Client: What surface does this minibinder cover on its target, a DUF1353 domain-containing protein from an Alphaproteobacteria bacterium?

Target: MSSFTTPLIVTPMLDGRKWKLVEPFRYHVGTRRSKEVITVPVGFITDFASVPSIFWSLIPPTGKYGKATVVHDFLYQAKTRTRKEADAIFLEAMAVLGVKNWRKYPMYWAVRLFGWLAWR

Starting binder: MRFTPEQERAIERAARALLRFLSRVMGVDPDDESDEPFPSPDAERRFARLIERGDPSALRSGDLDDEDVAAARELVEAVREVRRLIA

Computed backbone of the complex, before any changes:
């Protein structure tokens, strides 16, 4: 079963825009049995940029899927998987967080359509 | 990431076209609490092909009327414009 097994613990950076992880953050990947663990390491810095910010004004975020976005940003920076795989994991993670279809699917298709802007 | 005003307008147009298309043809509903993959694996594969290949024929199922196809065409053209402007 896919799951988040650790809390997301971050501290703001001095630029007022970026955040740094102060504890490892883990997501277990899999449709029904988690066999693969993505560990976002201490010190990982994110600005949530893997989702273009213009989408936030059209589908206002509530913060519900911040954990999923951190995993997605990490996969985009690490490039240990294809962008398609990273985006599929993003959709899976949002489902684990209980993000409703009317919010998670537009976000998923936004990254499918525009994620190359952040992947470059 | 910073974009020129022209690039931002193109991205916004594409974002709105995406939301219009999803609202119109894929039944995105705020009251739907389903966790099922949306709208179906087949529709998802067809939409992915549209985005990756720019081929509107991927949407030629029997489920789309002329206005749905027009929304898809608008989306494809808006995405192409973003890709052209930002290369």
């Amino acid at each position: 079963m896919s799951s988040f097994t650790t809390p997301l613990i971050v501290t703001p950076m001095l630029d007022g825009r970026k955040w740094k992880l102060v504890e490892p953050f883990r997501y277990h990947v899999g449709t029904r049995r988690s066999k693969e663990v993505i560990t976002v390491p201490v010190g990982f810095i994110t600005d949530f940029a893997s989702v273009p910010s213009i989408f936030w004004s059209l589908i206002p975020p509530t913060g519900k899927y911040g954990k999923a976005t951190v995993v997605h940003d990490f996969l985009y920076q690490a490039k240990t998987r294809t962008r398609k795989e990273a985006d599929a994991i993003f959709l899976e993670a949002m489902a684990v967080l209980g993000v409703k279809n009317w919010r998670k699917y537009p976000m998923y298709w936004a990254v499918r359509l525009f994620g190359w802007l952040a992947w470059r | 990431m910073r974009f020129t005003p022209e690039q931002e307008r193109a991205i916004e147009r594409a974002a709105r076209a995406l939301l219009r298309f999803l609202s119109r043809v894929m039944g995105v509903d705020p009251d739907d609490e389903s966790d099922e993959p949306f709208p179906s694996p087949d529709a998802e594969r067809r939409f992915a092909r549209l985005i990756e290949r720019g081929d509107p024929s991927a949407l030629r199922s029997g489920d789309l009327d002329d206005e749905d196809v027009a929304a898809a065409r608008e989306l494809v053209e808006a995405v192409r414009e973003v890709r052209r402007l930002i290369a």

Consultant: A largely helical patch, rich in aromatic side chains and leucines, with some positive charges. Every structure and binding effect here is a computational judgment, with nothing measured. Each round alters the incumbent, the best design so far.

Client: True or false: F38Y in the binder changes binding very little.

Consultant: True, as predicted. Either ring at this loop position rests on target Y105, so the hydroxyl seems to add little. The starting design stays.

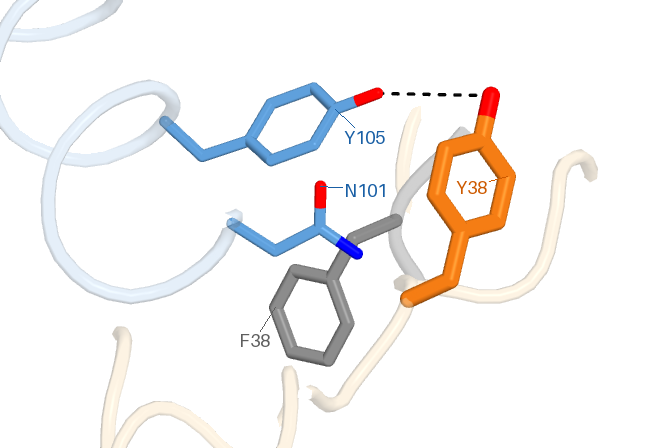
F38Y near target N101 and Y105, with the old binder overlaid on the new pose, old side chain gray, new orange and target residues blue. Dashes in these pictures mark polar contacts in a single prediction; only those that persist from model to model count as bonds in the text.

Client: True or false: A14L would cost some binding.

Consultant: True, the predicted loss is large. In helix 1, A14 sits against target F114, and leucine leaves no reliable pose. The space probably suits only a small side chain.

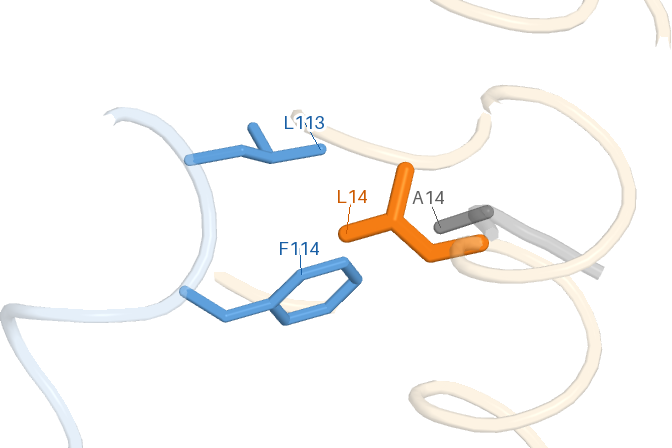
A14L beside target L113 and F114.

Client: Could V79R give a tighter hold?

Consultant: Yes, a far tighter predicted hold, making this the incumbent. Both side chains reach target L113 from helix 4, so that contact doesn't explain the gain. The fit shifts elsewhere: binder I11, E52 and V82 gain packing on target F114, R112 and W116 respectively, while binder F47 leaves target W109.

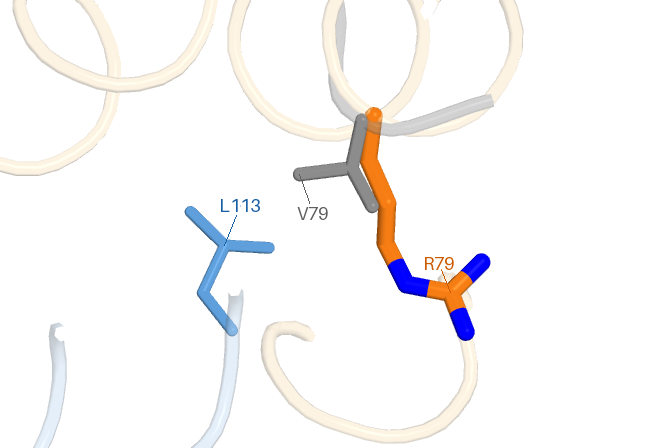
V79R beside target L113.

Client: True or false: E33G, E44N, A48V and R83K together barely change binding.

Consultant: False; predicted binding deteriorates sharply. Glycine removes the loop's salt bridge to target K100. In helix 2, position 44 still grazes target W109 and 48 still presses against it, while position 83 in helix 4 keeps target W116. No single substitution can be blamed.

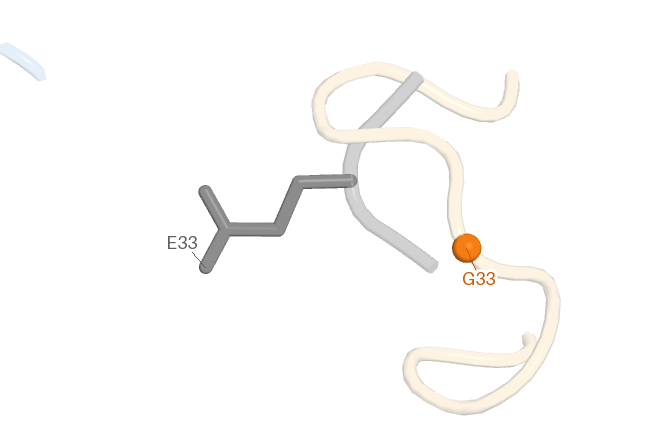
E33G, old binder overlaid on the new pose, with no target residue close enough to draw.

Client: True or false: E33P with I86L would cost some binding.

Consultant: False; predicted binding is retained, and the incumbent stays. Leucine in helix 4 covers target W116 and L117 as isoleucine does. Proline gives up the salt bridge to target K100, suggesting that it is dispensable.

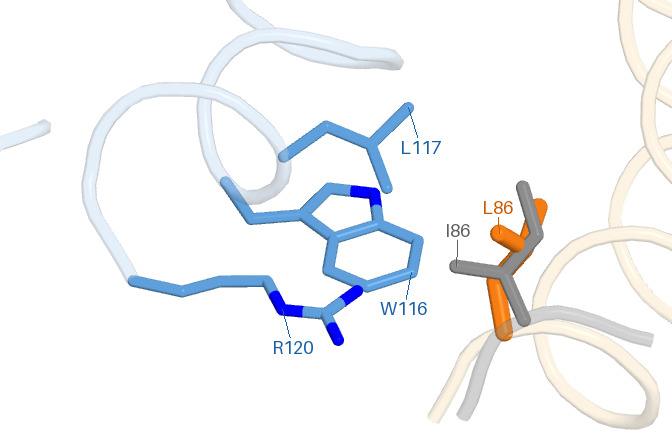
I86L beside target W116, L117 and R120.

Client: Could E36D tighten the hold?

Consultant: No, the modelled hold is far looser. Neither acid touches the target steadily, so direct contacts don't explain it. Binder V28 loses target W102, perhaps because the shorter acid reshapes the loop.

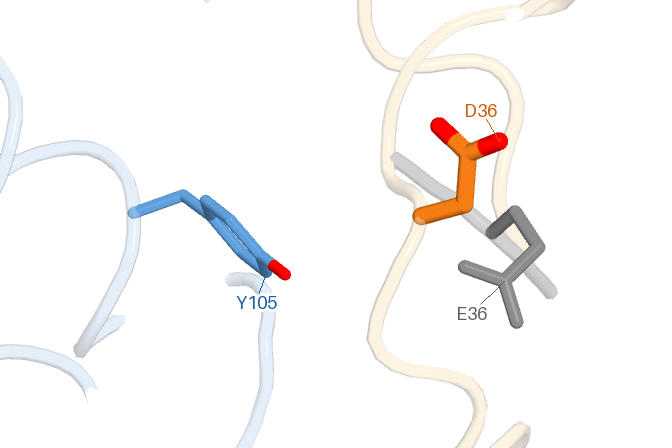
E36D near target Y105.

Client: True or false: E52D makes little difference to binding.

Consultant: False; computed binding deteriorates. This helix 2 residue keeps its salt bridge to target R112 but stops packing against it. Glutamate's extra methylene apparently supplies something that charge alone cannot.

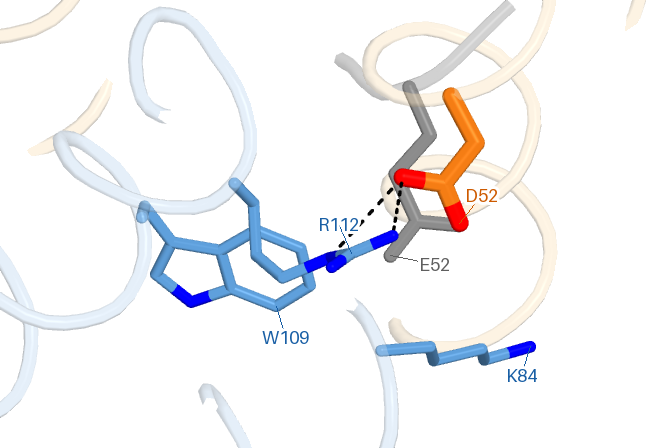
E52D with target K84, W109 and R112.

Client: True or false: V28L, F38P, I51V and I86F would weaken binding.

Consultant: True, much predicted binding is lost. In the loop, proline gives up the contact between F38 and target W109. Binder L28 adds target P106, V51 adds target R112, and F86 keeps target W116 and L117. Proline may distort the loop, but its effect isn't isolated.

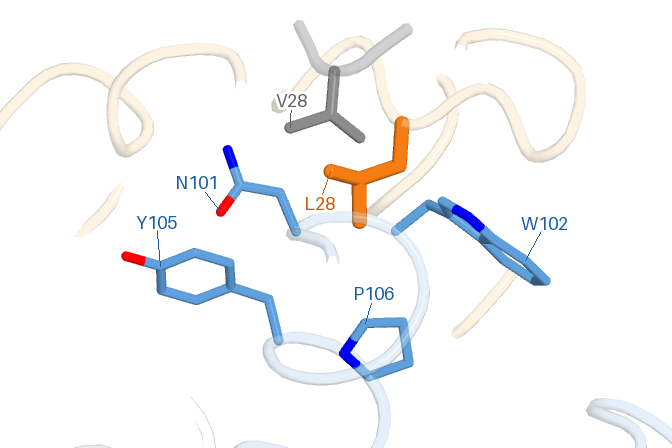
V28L with target N101, W102, Y105 and P106.

Client: Could I11N, A14F, R79K and I86M strengthen the hold?

Consultant: No, it is predicted to be far weaker, with no dependable pose. In the incumbent, I11 and A14 both meet target F114, while R79 and I86 cover target L113, W116 and L117. Crowding at 14 would echo A14L, though any of these substitutions could contribute.

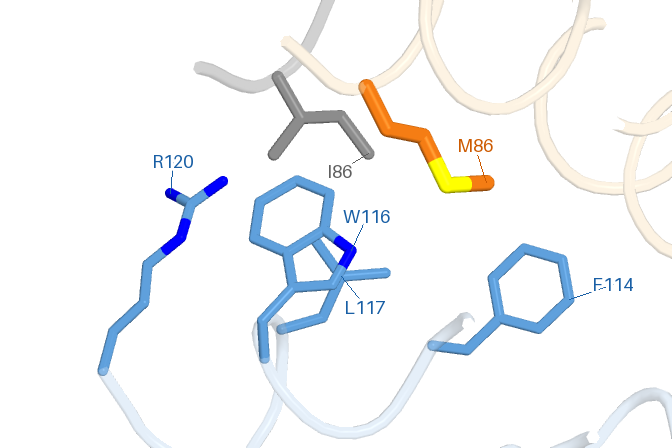
I86M with target F114, W116, L117 and R120.

Client: True or false: E12Q with R79Q leaves binding much the same.

Consultant: False; expected binding falls. In helix 1, Q12 only brushes target I54, where glutamate sits snugly. Q79 still meets target L113, but binder E52 loses the packing on target R112 that arrives with V79R. Either substitution could be responsible.

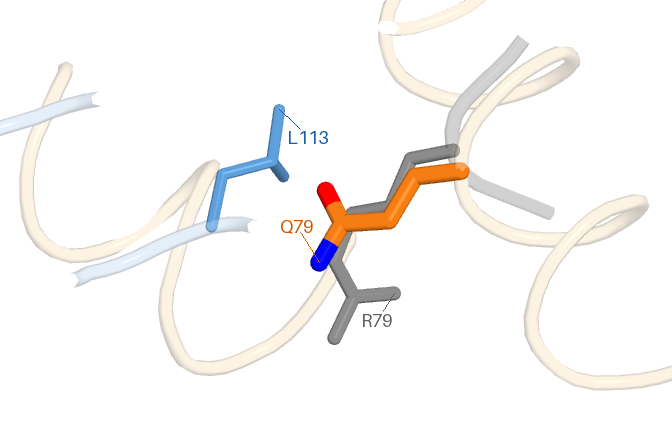
R79Q beside target L113.

Client: True or false: L22K, P30D, R79A and I86Q would sacrifice some binding.

Consultant: True, the computed loss is large, and no pose is trustworthy. Binder L22 normally covers target P106 and W109, P30 meets target W102, and R79 and I86 supply the helix 4 contacts. Charged or polar groups probably suit those greasy surfaces poorly, and alanine has little reach.

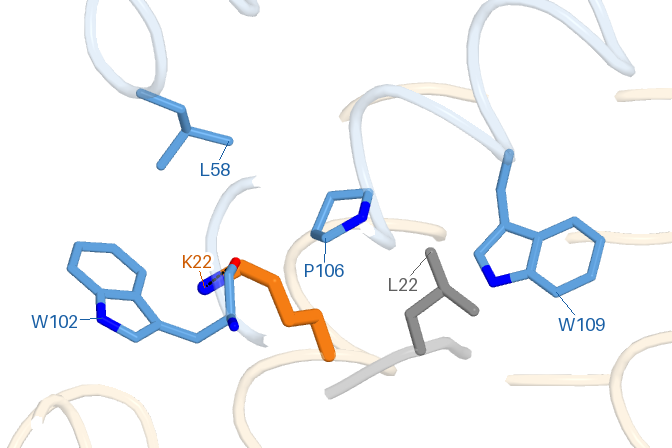
L22K among target L58, W102, P106 and W109.

Client: Could L18I give a firmer grip?

Consultant: No, the predicted grip is far looser, with no convincing pose. From helix 1, L18 nestles among target W109, A110 and L113. Isoleucine is similarly hydrophobic but branches nearer the backbone, so shape likely matters here.

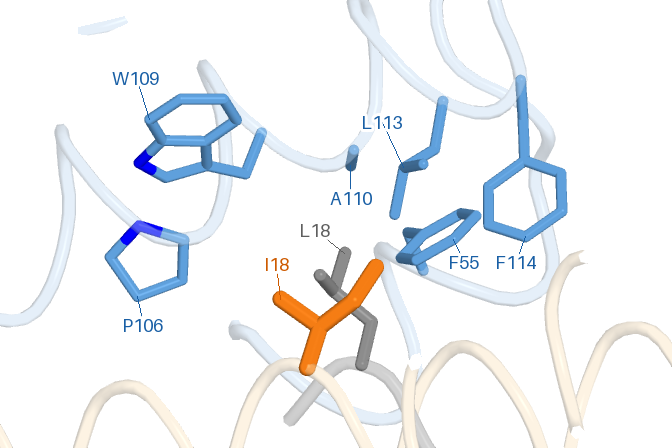
L18I among target F55, W109, A110 and L113.

Client: True or false: D35N with I86L changes binding very little.

Consultant: False; predicted binding improves, and both join the incumbent. L86 keeps target W116 and L117 and adds a backbone hydrogen bond to target R120. Loop position 35 loses its backbone hydrogen bond to target N101, while binder E33 gains a bond to that residue. Since I86L is neutral alongside E33P, the gain may need D35N.

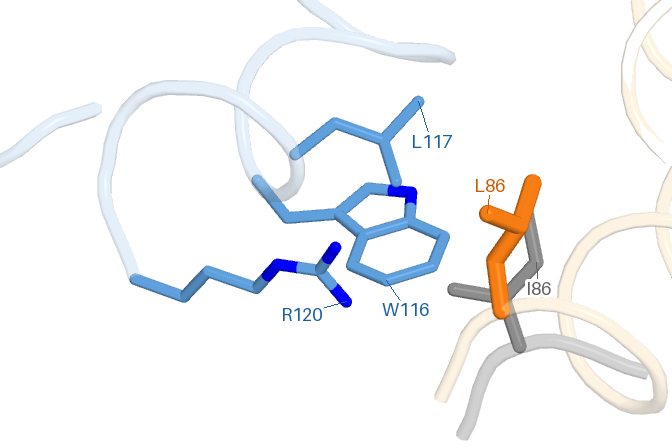
I86L with target W116, L117 and R120.

Client: True or false: L22I, V28D, E33Y and L86W would cost some binding.

Consultant: True, modelled binding drops steeply. The loop's D28 and Y33 lose their contacts across target K100, N101 and W102. I22 and W86 keep their packing partners, but the bond to target R120 disappears. These losses can't be weighed separately.

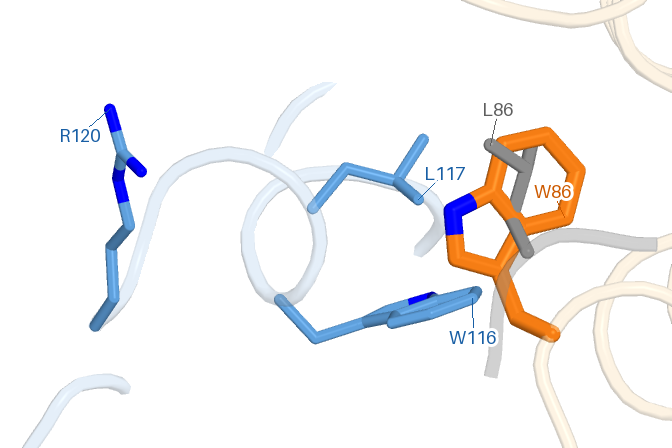
L86W beside target W116, L117 and R120.

Client: Could M1E, P37F, R79V and A87V tighten the hold?

Consultant: No, the expected hold is far looser, with no credible pose. In the incumbent, M1 skims target L117, P37 in the loop meets target Y105, and terminal A87 meets target W116. Undoing V79R beside target L113 is a plausible cause, though unproven.

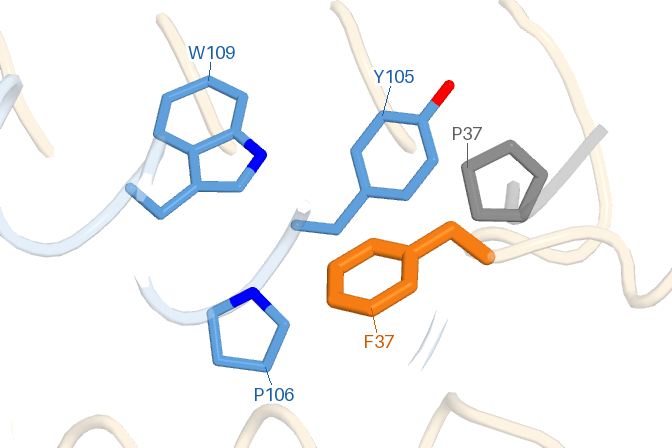
P37F near target Y105, P106 and W109.

Client: True or false: M26K with R83K hardly affects binding.

Consultant: False; predicted binding deteriorates greatly. In helix 1, M26 lies on target Y105 and P106, which the charged lysine abandons. K83 keeps target W116, yet in both rounds containing R83K, binder I11 and A15 lose target F114, so either substitution may matter.

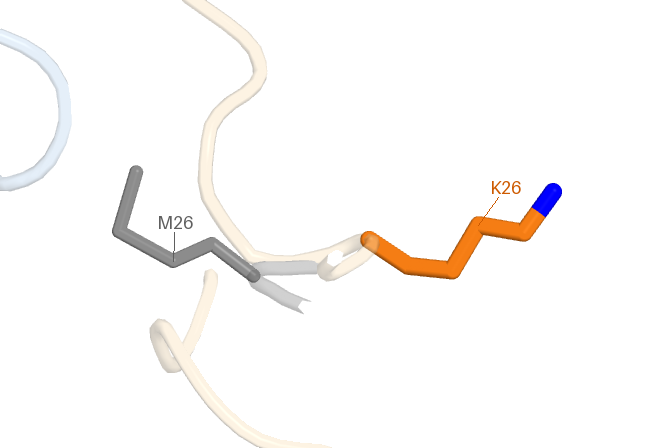
M26K, old binder overlaid on the new pose, with no target residue near enough to show.

Client: True or false: E33P, P37T, F47I and I51V would cost some binding.

Consultant: False; the design gains predicted binding, and all are kept. In helix 2, I47 reaches target W109, where F47 has no steady contact, and V51 adds target R112. P33 and T37 release the target, while binder F38 and P39 settle on target Y105. Smaller side chains may seat the helix better, but the credit belongs to the set.

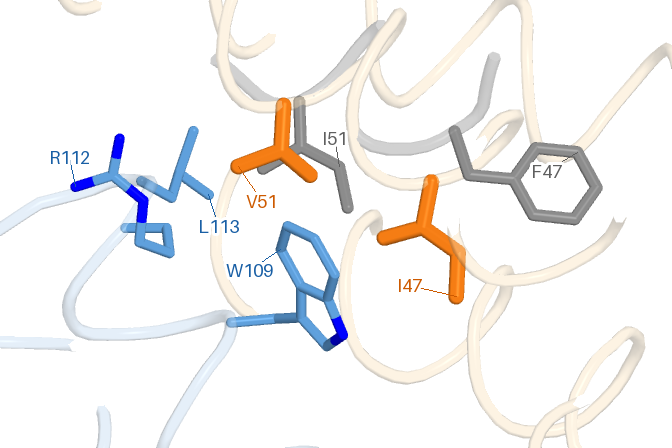
I51V and F47I with target W109, R112 and L113.

Client: Which design is best overall?

Consultant: The one carrying E33P, D35N, P37T, F47I, I51V, V79R and I86L. It has a confidently modelled interface and is predicted to bind far better than the start.

Final binder: MRFTPEQERAIERAARALLRFLSRVMGVDPDDPSNETFPSPDAERRIARLVERGDPSALRSGDLDDEDVAAARELVEARREVRRLLA

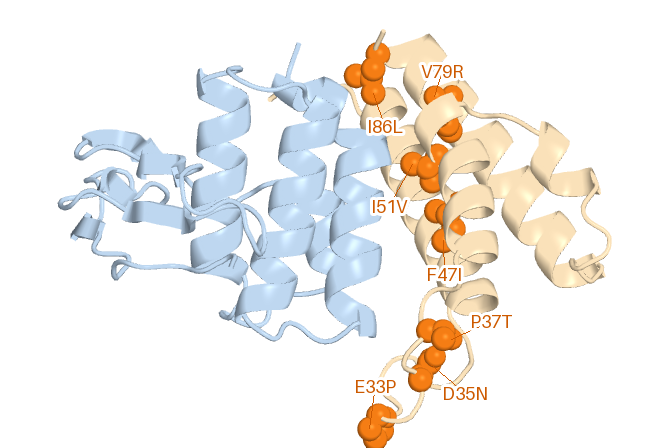
The final complex, target pale blue and binder pale orange, with side chains that differ from the start as orange spheres.

Client: So what does this target want from a binder?

Consultant: The predictions favor a closely fitted hydrophobic face on helix 1: a small alanine at 14 against target F114, and leucine at 18 among target W109, A110 and L113. Grouped substitutions also suggest keeping 22 and 26 nonpolar over target P106.

In helix 2, they favor compact aliphatic residues at 47 and 51 near target W109, supported only as part of a set, and glutamate at 52, long enough both to pair with target R112 and to lie against it. In helix 4, they favor arginine at 79 on target L113 and, alongside N35, leucine at 86 on target W116 and L117.

They argue against bulk at 14, isoleucine at 18 and shorter acids at 36 or 52, and more tentatively against lysine at 83 or new charges at 22, 26, 28 and 30. The salt bridge to target K100 appears optional, but the loop needs care even where it makes no steady contact.